Client: What is the target, and where does the binder sit on it?

Consultant: It is a HicA family toxin, or a domain of one, from a type II toxin-antitoxin system in a Chloroflexota bacterium. The site spans helices, strands and the loops beside them. The structures, and every verdict on binding, come from computation rather than measurement.

Client: The target sequence is MDQPIRYRALLELVPHYGVFEDPRRGKGSERLWIRQLPDGSKRSIPVTCHHTGDVVGVGLVKAIRRRLLLTEKDGVPDEEFYARK

The starting antibody Fv is VH: EVQLQESGPSLVKPSQTLSLTCSVTGDPRSRGYWSWIRKFPGNKLEYMGYINRRGSTKYHPSLKSRISITRDTSKNQHYLQLSSVTTEDTATYYCANGVPEYWGEGTLVTVSA VL: DIVLTQSPATLSVTPGDSVSLSCRASQSVEYYLHWYQQKSHESPRLLIKYAKFSESGIPSRFSGSGSGTDFTLSINSVETEDFGMYFCQQSEGFPLTFGGGTKLEIK

Modelled complex:
Amino acid sequence: MDQPIRYRALLELVPHYGVFEDPRRGKGSERLWIRQLPDGSKRSIPVTCHHTGDVVGVGLVKAIRRRLLLTEKDGVPDEEFYARK
Amino acid sequence: EVQLQESGPSLVKPSQTLSLTCSVTGDPRSRGYWSWIRKFPGNKLEYMGYINRRGSTKYHPSLKSRISITRDTSKNQHYLQLSSVTTEDTATYYCANGVPEYWGEGTLVTVSA
Amino acid sequence: DIVLTQSPATLSVTPGDSVSLSCRASQSVEYYLHWYQQKSHESPRLLIKYAKFSESGIPSRFSGSGSGTDFTLSINSVETEDFGMYFCQQSEGFPLTFGGGTKLEIK
Repeated sequence: MDQPIRYRALLELVPHYGVFEDPRRGKGSERLWIRQLPDGSKRSIPVTCHHTGDVVGVGLVKAIRRRLLLTEKDGVPDEEFYARK
Repeated sequence: EVQLQESGPSLVKPSQTLSLTCSVTGDPRSRGYWSWIRKFPGNKLEYMGYINRRGSTKYHPSLKSRISITRDTSKNQHYLQLSSVTTEDTATYYCANGVPEYWGEGTLVTVSA
Repeated sequence: DIVLTQSPATLSVTPGDSVSLSCRASQSVEYYLHWYQQKSHESPRLLIKYAKFSESGIPSRFSGSGSGTDFTLSINSVETEDFGMYFCQQSEGFPLTFGGGTKLEIK
């Protein structure tokens, strides 16, 4: 079950899955998050920059997880995903 | 926790096909990529290739003509076949899962007349 | 193929020393660089993933740093159980490749 999460917490957990911001592609308040998969292919999603204390809503969390292949169906259980610091 | 165990012959003659089985136990969920890696004498590691959850494979270019990685998801097993082996294929063979995070115990395969 | 060059080939140290192991890539692998330990007669053990993130259960004396082409594995206060081989591995491009290894041995 997806849930809202603070932006700071999201920023701290996604690198554990190989998700990093592309430093060369951000424009204004939007940044491109990229995940390199083990087969060398890449998945990406644009993410609006937030203040670290902002809450990222369920809709955006779902989109990030689906686009970057971090859902339960992709082998990342909800309990594991949200337990990362 | 995922546990992986390789099985198969320890001695193979040149020109034969090396066949190994990887058995997965513990937490056998199909996550990411199942791969085969070998370690040559002298500590050189080679990533041989993988099979992913959709059954797609990718092989090291130097092995592409001789290698086959397959699976039987009902048995939680993955298989390596390497045809036309030579003494240069003597190595410890590992199956692995993830990036890889989990490695089998390894099995030494010697190719000798 | 992306070539990973590890140096030095051998590090001879006394328990309690702190050491750094180098891995250099022939082209940028961004953060897609991983570190493994392999002791005699054992399988490789993942220590650090994505340059700097410790795998669960790895002692805090192990840390990783770097990005792009230059990477370092640091071991703060080496213990007797740490002697063995250390390999870096990249996952930025296929085929996935390993460095030649650094042997950490007792002086």

Consultant: I number each chain sequentially, marking antibody residues HC for heavy chain or LC for light. Unmarked residues are the target's. Each step is compared with the working design, the best so far.

Client: Take LC F94L + LC L96Y. These CDR-L3 residues only graze D39 and P38, respectively.

Consultant: The pair is predicted to bind worse, with no reliable pose. Tyrosine might crowd P38, but the two effects can't be separated.

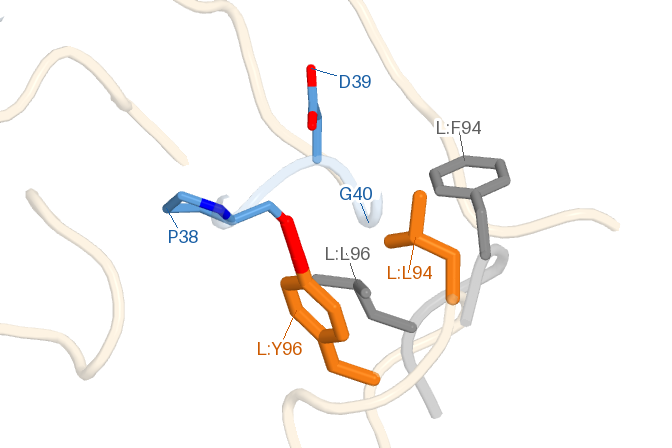
LC F94L + LC L96Y near P38, D39 and G40, with old side chains gray, new ones orange and target residues blue. These views use one predicted model apiece and draw its polar contacts as dashes; the discussion ignores those that don't recur across predictions.

Client: What about LC Y32I, in CDR-L1? The tyrosine lies against G18, F20 and Q36.

Consultant: The modelled interface deteriorates and the pose becomes uncertain. Isoleucine has no polar group, which may suit Q36 poorly.

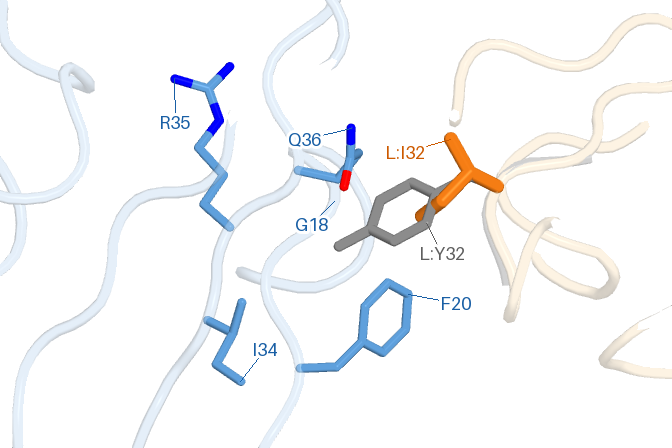
LC Y32I beside G18, F20 and Q36.

Client: And HC V99P + LC Y32F? The valine, in CDR-H3, touches P38, and the tyrosine is the one we just discussed.

Consultant: This scores below the working design, without a dependable pose. Proline constrains the loop and phenylalanine lacks a hydroxyl; either could matter.

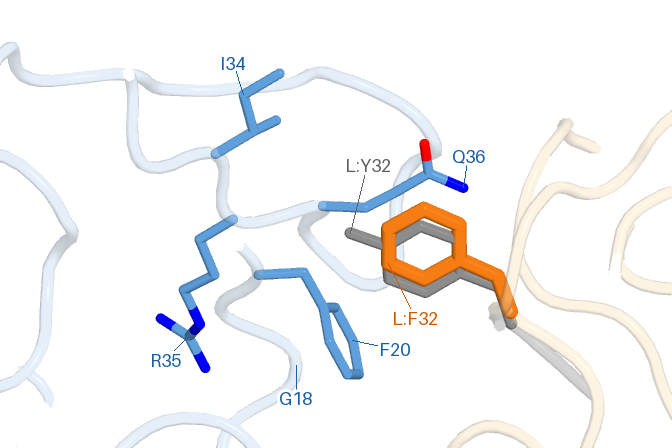
LC Y32F beside G18, F20 and Q36.

Client: HC R53, in CDR-H2, hydrogen-bonds to the backbone of K73. What does HC R53Y do?

Consultant: It is predicted to be damaging, and no convincing pose emerges. Tyrosine probably can't replace a flexible, positive hydrogen-bond donor near the acidic D74.

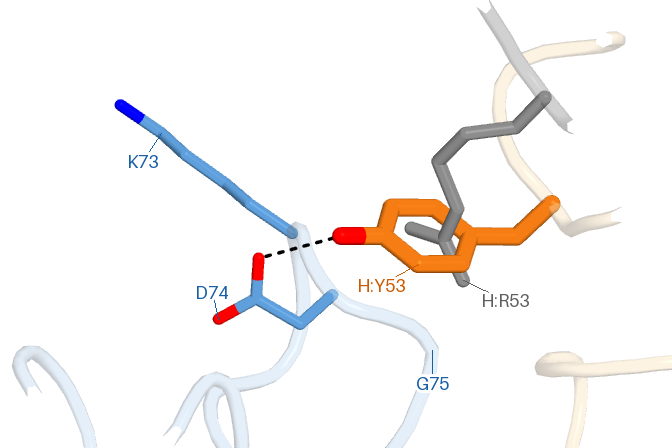
HC R53Y near K73, D74 and G75.

Client: Next is HC R29K + LC Y32T. The CDR-H1 arginine has no consistent partner, while the tyrosine meets G18, F20 and Q36.

Consultant: The pair is predicted to be tolerated, scoring about level, so we keep the starting design. Lysine reaches P77, and threonine retains only Q36. LC E30 gains a hydrogen bond to Q36 as LC E92 loses one. Gains and losses may cancel.

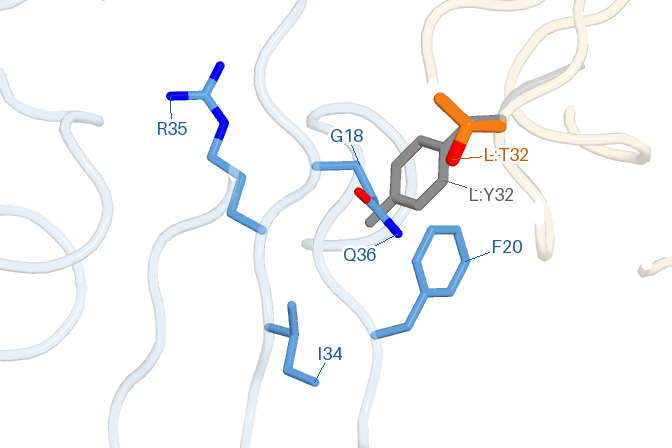
LC Y32T beside G18, F20 and Q36.

Client: How does HC V99F fare, at the valine touching P38?

Consultant: It is predicted to bind better and becomes the working design. The partner is still P38, but an aromatic ring probably covers more of the proline than valine can.

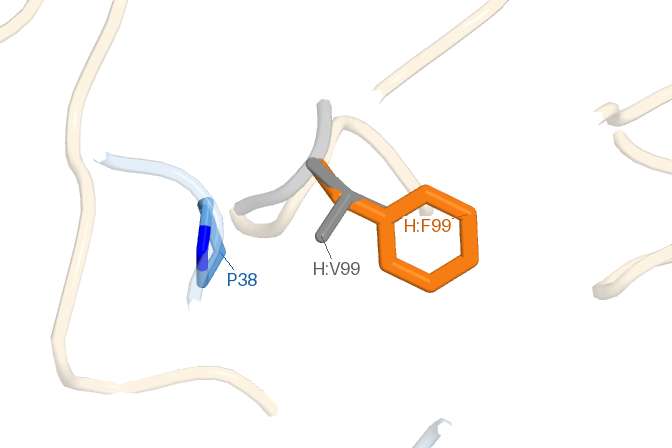
HC V99F next to P38.

Client: Consider HC Y50K + LC Y50L. The first tyrosine, in CDR-H2, rests on D39; the second, in CDR-L2, spans H16, Y17, G18 and F20.

Consultant: The modelled interaction gets much weaker, with no trustworthy pose. Leucine may cover that broad patch poorly, though the lysine could also be responsible.

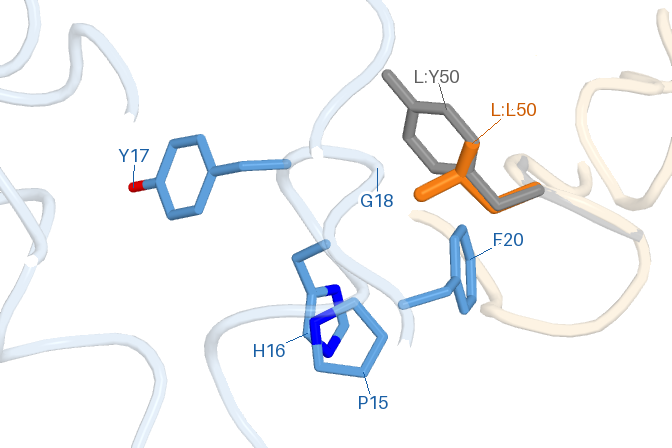
LC Y50L, laid onto the earlier pose, near H16, Y17, G18 and F20.

Client: What of LC Y31D + LC G93D? The CDR-L1 tyrosine leans on F20, and the CDR-L3 glycine brushes Q36.

Consultant: These score far below the working design, and the placement is unresolved. Aspartate is a poor partner for a phenyl ring, and replacing glycine may strain the loop.

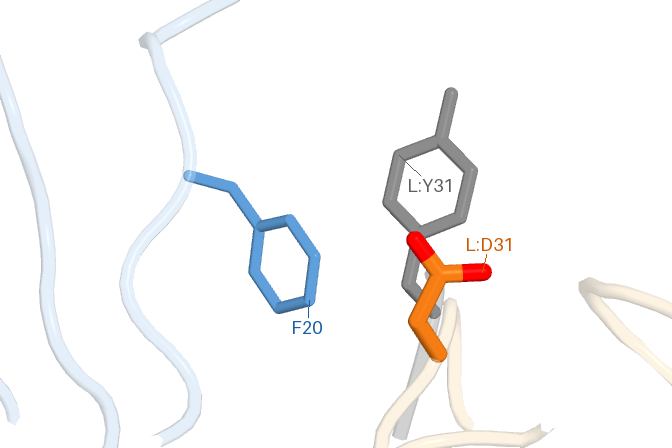
LC Y31D next to F20.

Client: Suppose we make HC Y50N + LC Y50E, at the tyrosines on D39 and the patch around G18.

Consultant: That is predicted to bind far worse, with no credible pose. Burying glutamate against that patch could be costly, but again both tyrosines go together.

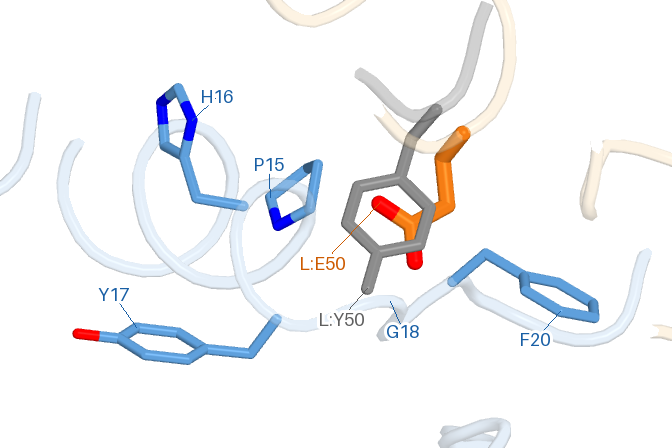
LC Y50E near H16, Y17, G18 and F20.

Client: HC G32, in CDR-H1, makes no regular contact. How about HC G32R?

Consultant: The modelled interface deteriorates. Arginine reaches L69 and D74, hydrogen-bonding to the latter's backbone, but it also approaches the positive R35, and LC K49 loses touch with H16. Repulsion may outweigh the added contacts.

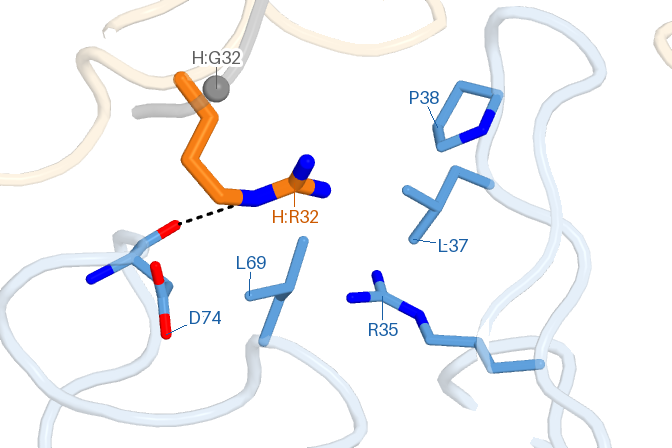
HC G32R near R35, L69 and D74, with the old binder laid onto the new pose.

Client: Now LC Y32F + LC E92F. In the working design, the tyrosine touches G18, F20 and Q36 and hydrogen-bonds to the backbones of G18 and Q36. The CDR-L3 glutamate touches Q36 and bonds to it through its own backbone.

Consultant: The pair is predicted to be damaging and yields no firm pose. Two polar groups vanish near Q36, which may leave its surroundings too hydrophobic.

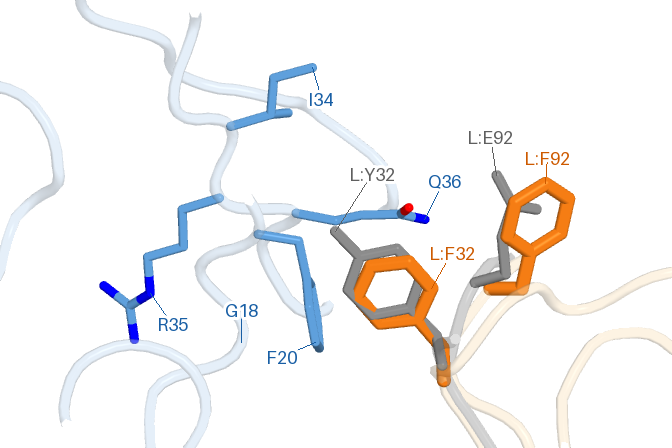
LC Y32F + LC E92F near G18, F20 and Q36.

Client: And LC Y32F alone, with those same tyrosine contacts?

Consultant: The modelled interaction gets much weaker, and the pose is unreliable. Only the hydroxyl is removed, suggesting that a ring here needs its polar tip. Why the previous pair suffers less is unexplained.

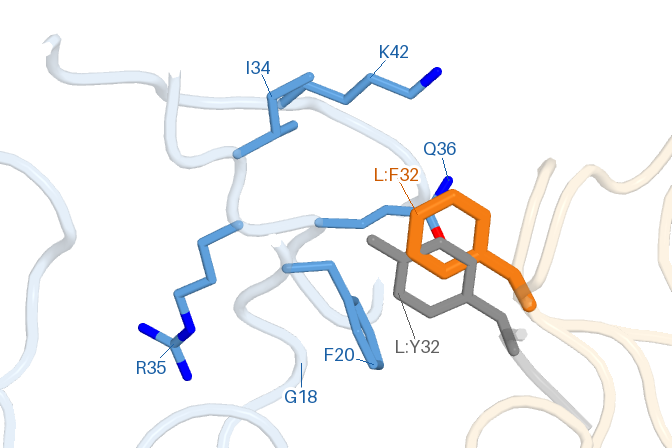
LC Y32F near G18, F20, Q36 and K42.

Client: What about LC Y31K + LC Y32F? Both tyrosines touch F20, and the second also bonds to G18 and Q36.

Consultant: It scores below the working design, with no settled pose. The missing hydroxyl at LC 32 could suffice, so we learn little about lysine.

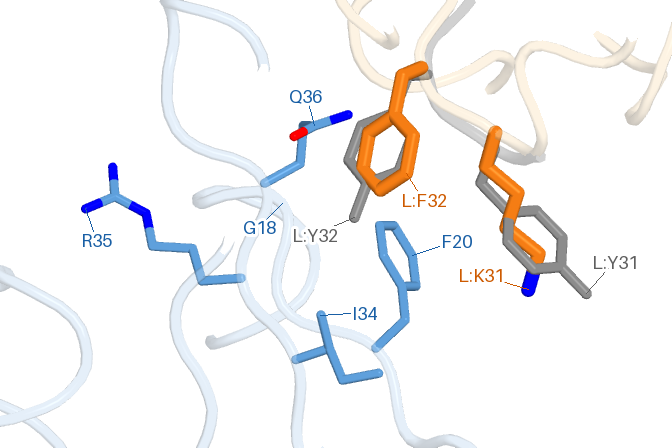
LC Y31K + LC Y32F near G18, F20 and Q36.

Client: LC K49, in the framework, touches H16 and sits near the like-charged R84. What happens with LC K49F?

Consultant: It is predicted to bind much worse, and no clear pose remains. Removing a possible repulsion isn't enough; perhaps the rigid ring fits badly, but the contacts don't say.

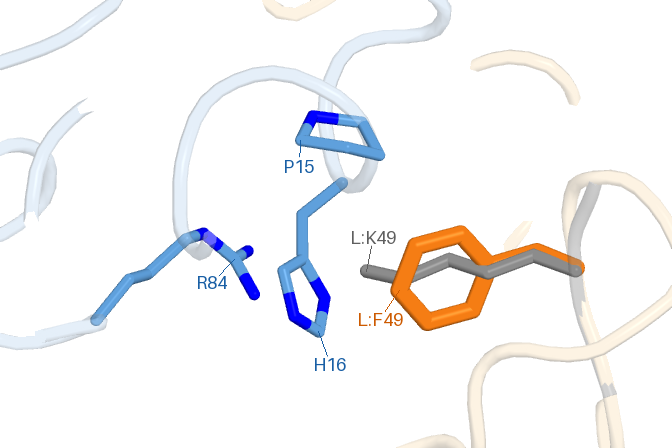
LC K49F, laid onto the earlier pose, near P15, H16 and R84.

Client: And HC Y33K? This CDR-H1 tyrosine lies against P38 and D39.

Consultant: The modelled interface deteriorates sharply, leaving the pose in doubt. Lysine could in principle pair with D39, but the ring's flat surface against the loop seems to matter more.

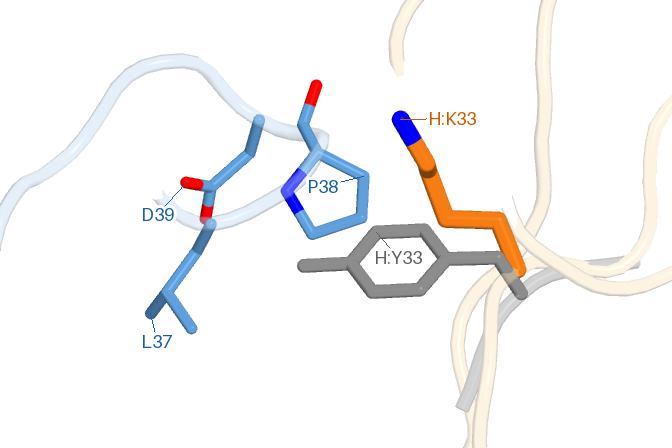
HC Y33K, laid onto the earlier pose, near L37, P38 and D39.

Client: Take HC Y50M + LC Y31H, where the tyrosines contact D39 and F20, respectively.

Consultant: The pair is predicted to be advantageous and is carried forward. Methionine reaches P38 as well as D39, and histidine stays on F20, although LC Y32 loses both hydrogen bonds. A flexible chain may fit the loop more closely, but neither change can take the credit alone.

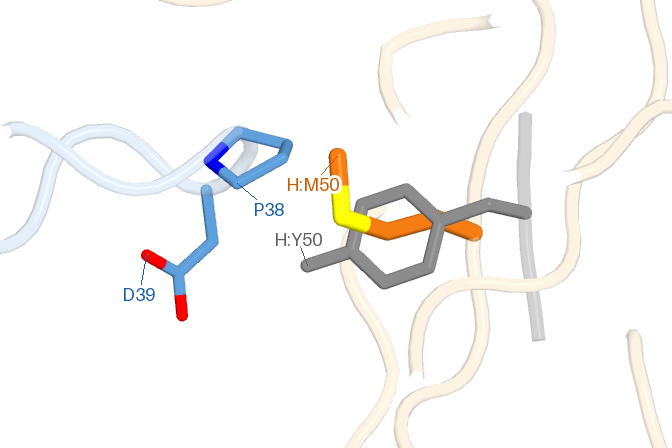
HC Y50M beside P38 and D39.

Client: What about LC Y32N + LC S91H? The tyrosine now touches F20 and Q36, while the CDR-L3 serine hardly reaches Q36.

Consultant: The modelled interaction gets stronger, so both join the working design. Asparagine keeps only Q36; histidine lies against Q36 and P38 and hydrogen-bonds to the Q36 backbone. LC E92 swaps its bond to Q36 for a salt bridge with K42, and LC L96 settles onto P38. The smaller asparagine may make room for histidine, though neither is tested separately.

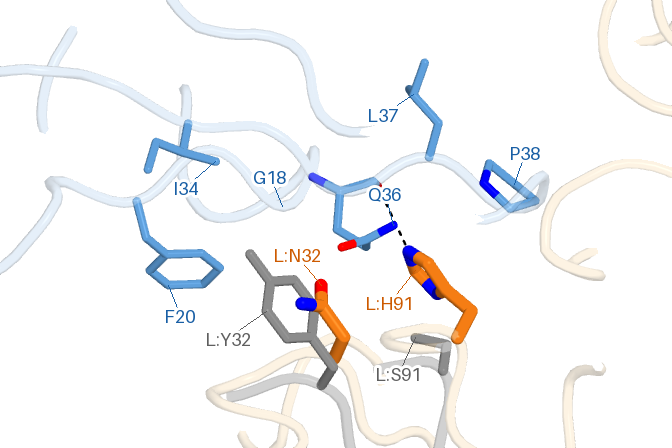
LC Y32N + LC S91H near F20, Q36 and P38.

Client: Which design comes out best overall?

Consultant: The one carrying HC Y50M + HC V99F + LC Y31H + LC Y32N + LC S91H. It is predicted to bind far better than the start, with moderate confidence in its interface. Its sequence is VH: EVQLQESGPSLVKPSQTLSLTCSVTGDPRSRGYWSWIRKFPGNKLEYMGMINRRGSTKYHPSLKSRISITRDTSKNQHYLQLSSVTTEDTATYYCANGFPEYWGEGTLVTVSA VL: DIVLTQSPATLSVTPGDSVSLSCRASQSVEHNLHWYQQKSHESPRLLIKYAKFSESGIPSRFSGSGSGTDFTLSINSVETEDFGMYFCQQHEGFPLTFGGGTKLEIK

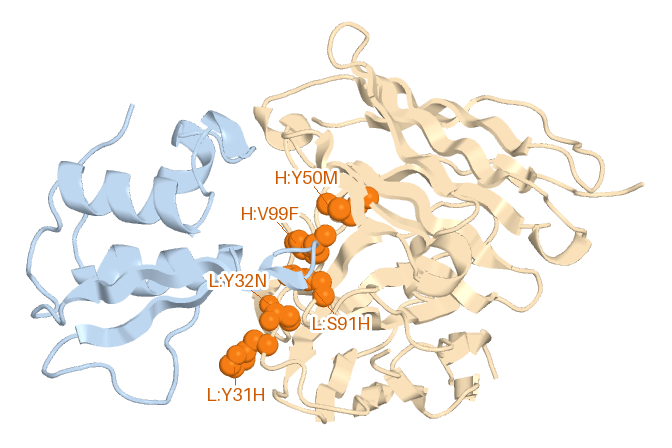
The final complex, with the target pale blue, the binder pale orange and side chains that differ from the start as orange spheres.

Client: So what does this target want from a binder?

Consultant: The predictions favor close, uncharged cover for P38 and D39, supplied by HC Y33, HC M50, LC H91, LC F94 and LC L96. They also favor phenylalanine at HC 99, although its P38 contact isn't evident in the final model. The patch from P15 to F20 takes rings: LC Y50, LC F53 and LC H31. Q36 suits polar partners, LC N32 and LC H91. Around the edges, salt bridges join HC R53 to D74, HC R29 to E80 and LC E92 to K42, while HC K58 bonds to the D39 backbone.

The predictions discourage isoleucine or phenylalanine at LC 32, lysine at HC 33, tyrosine at HC 53, phenylalanine at LC 49 and arginine at HC 32, near R35. Charged replacements for the rings at LC 31 and LC 50 also look unpromising, though that evidence comes only from paired changes.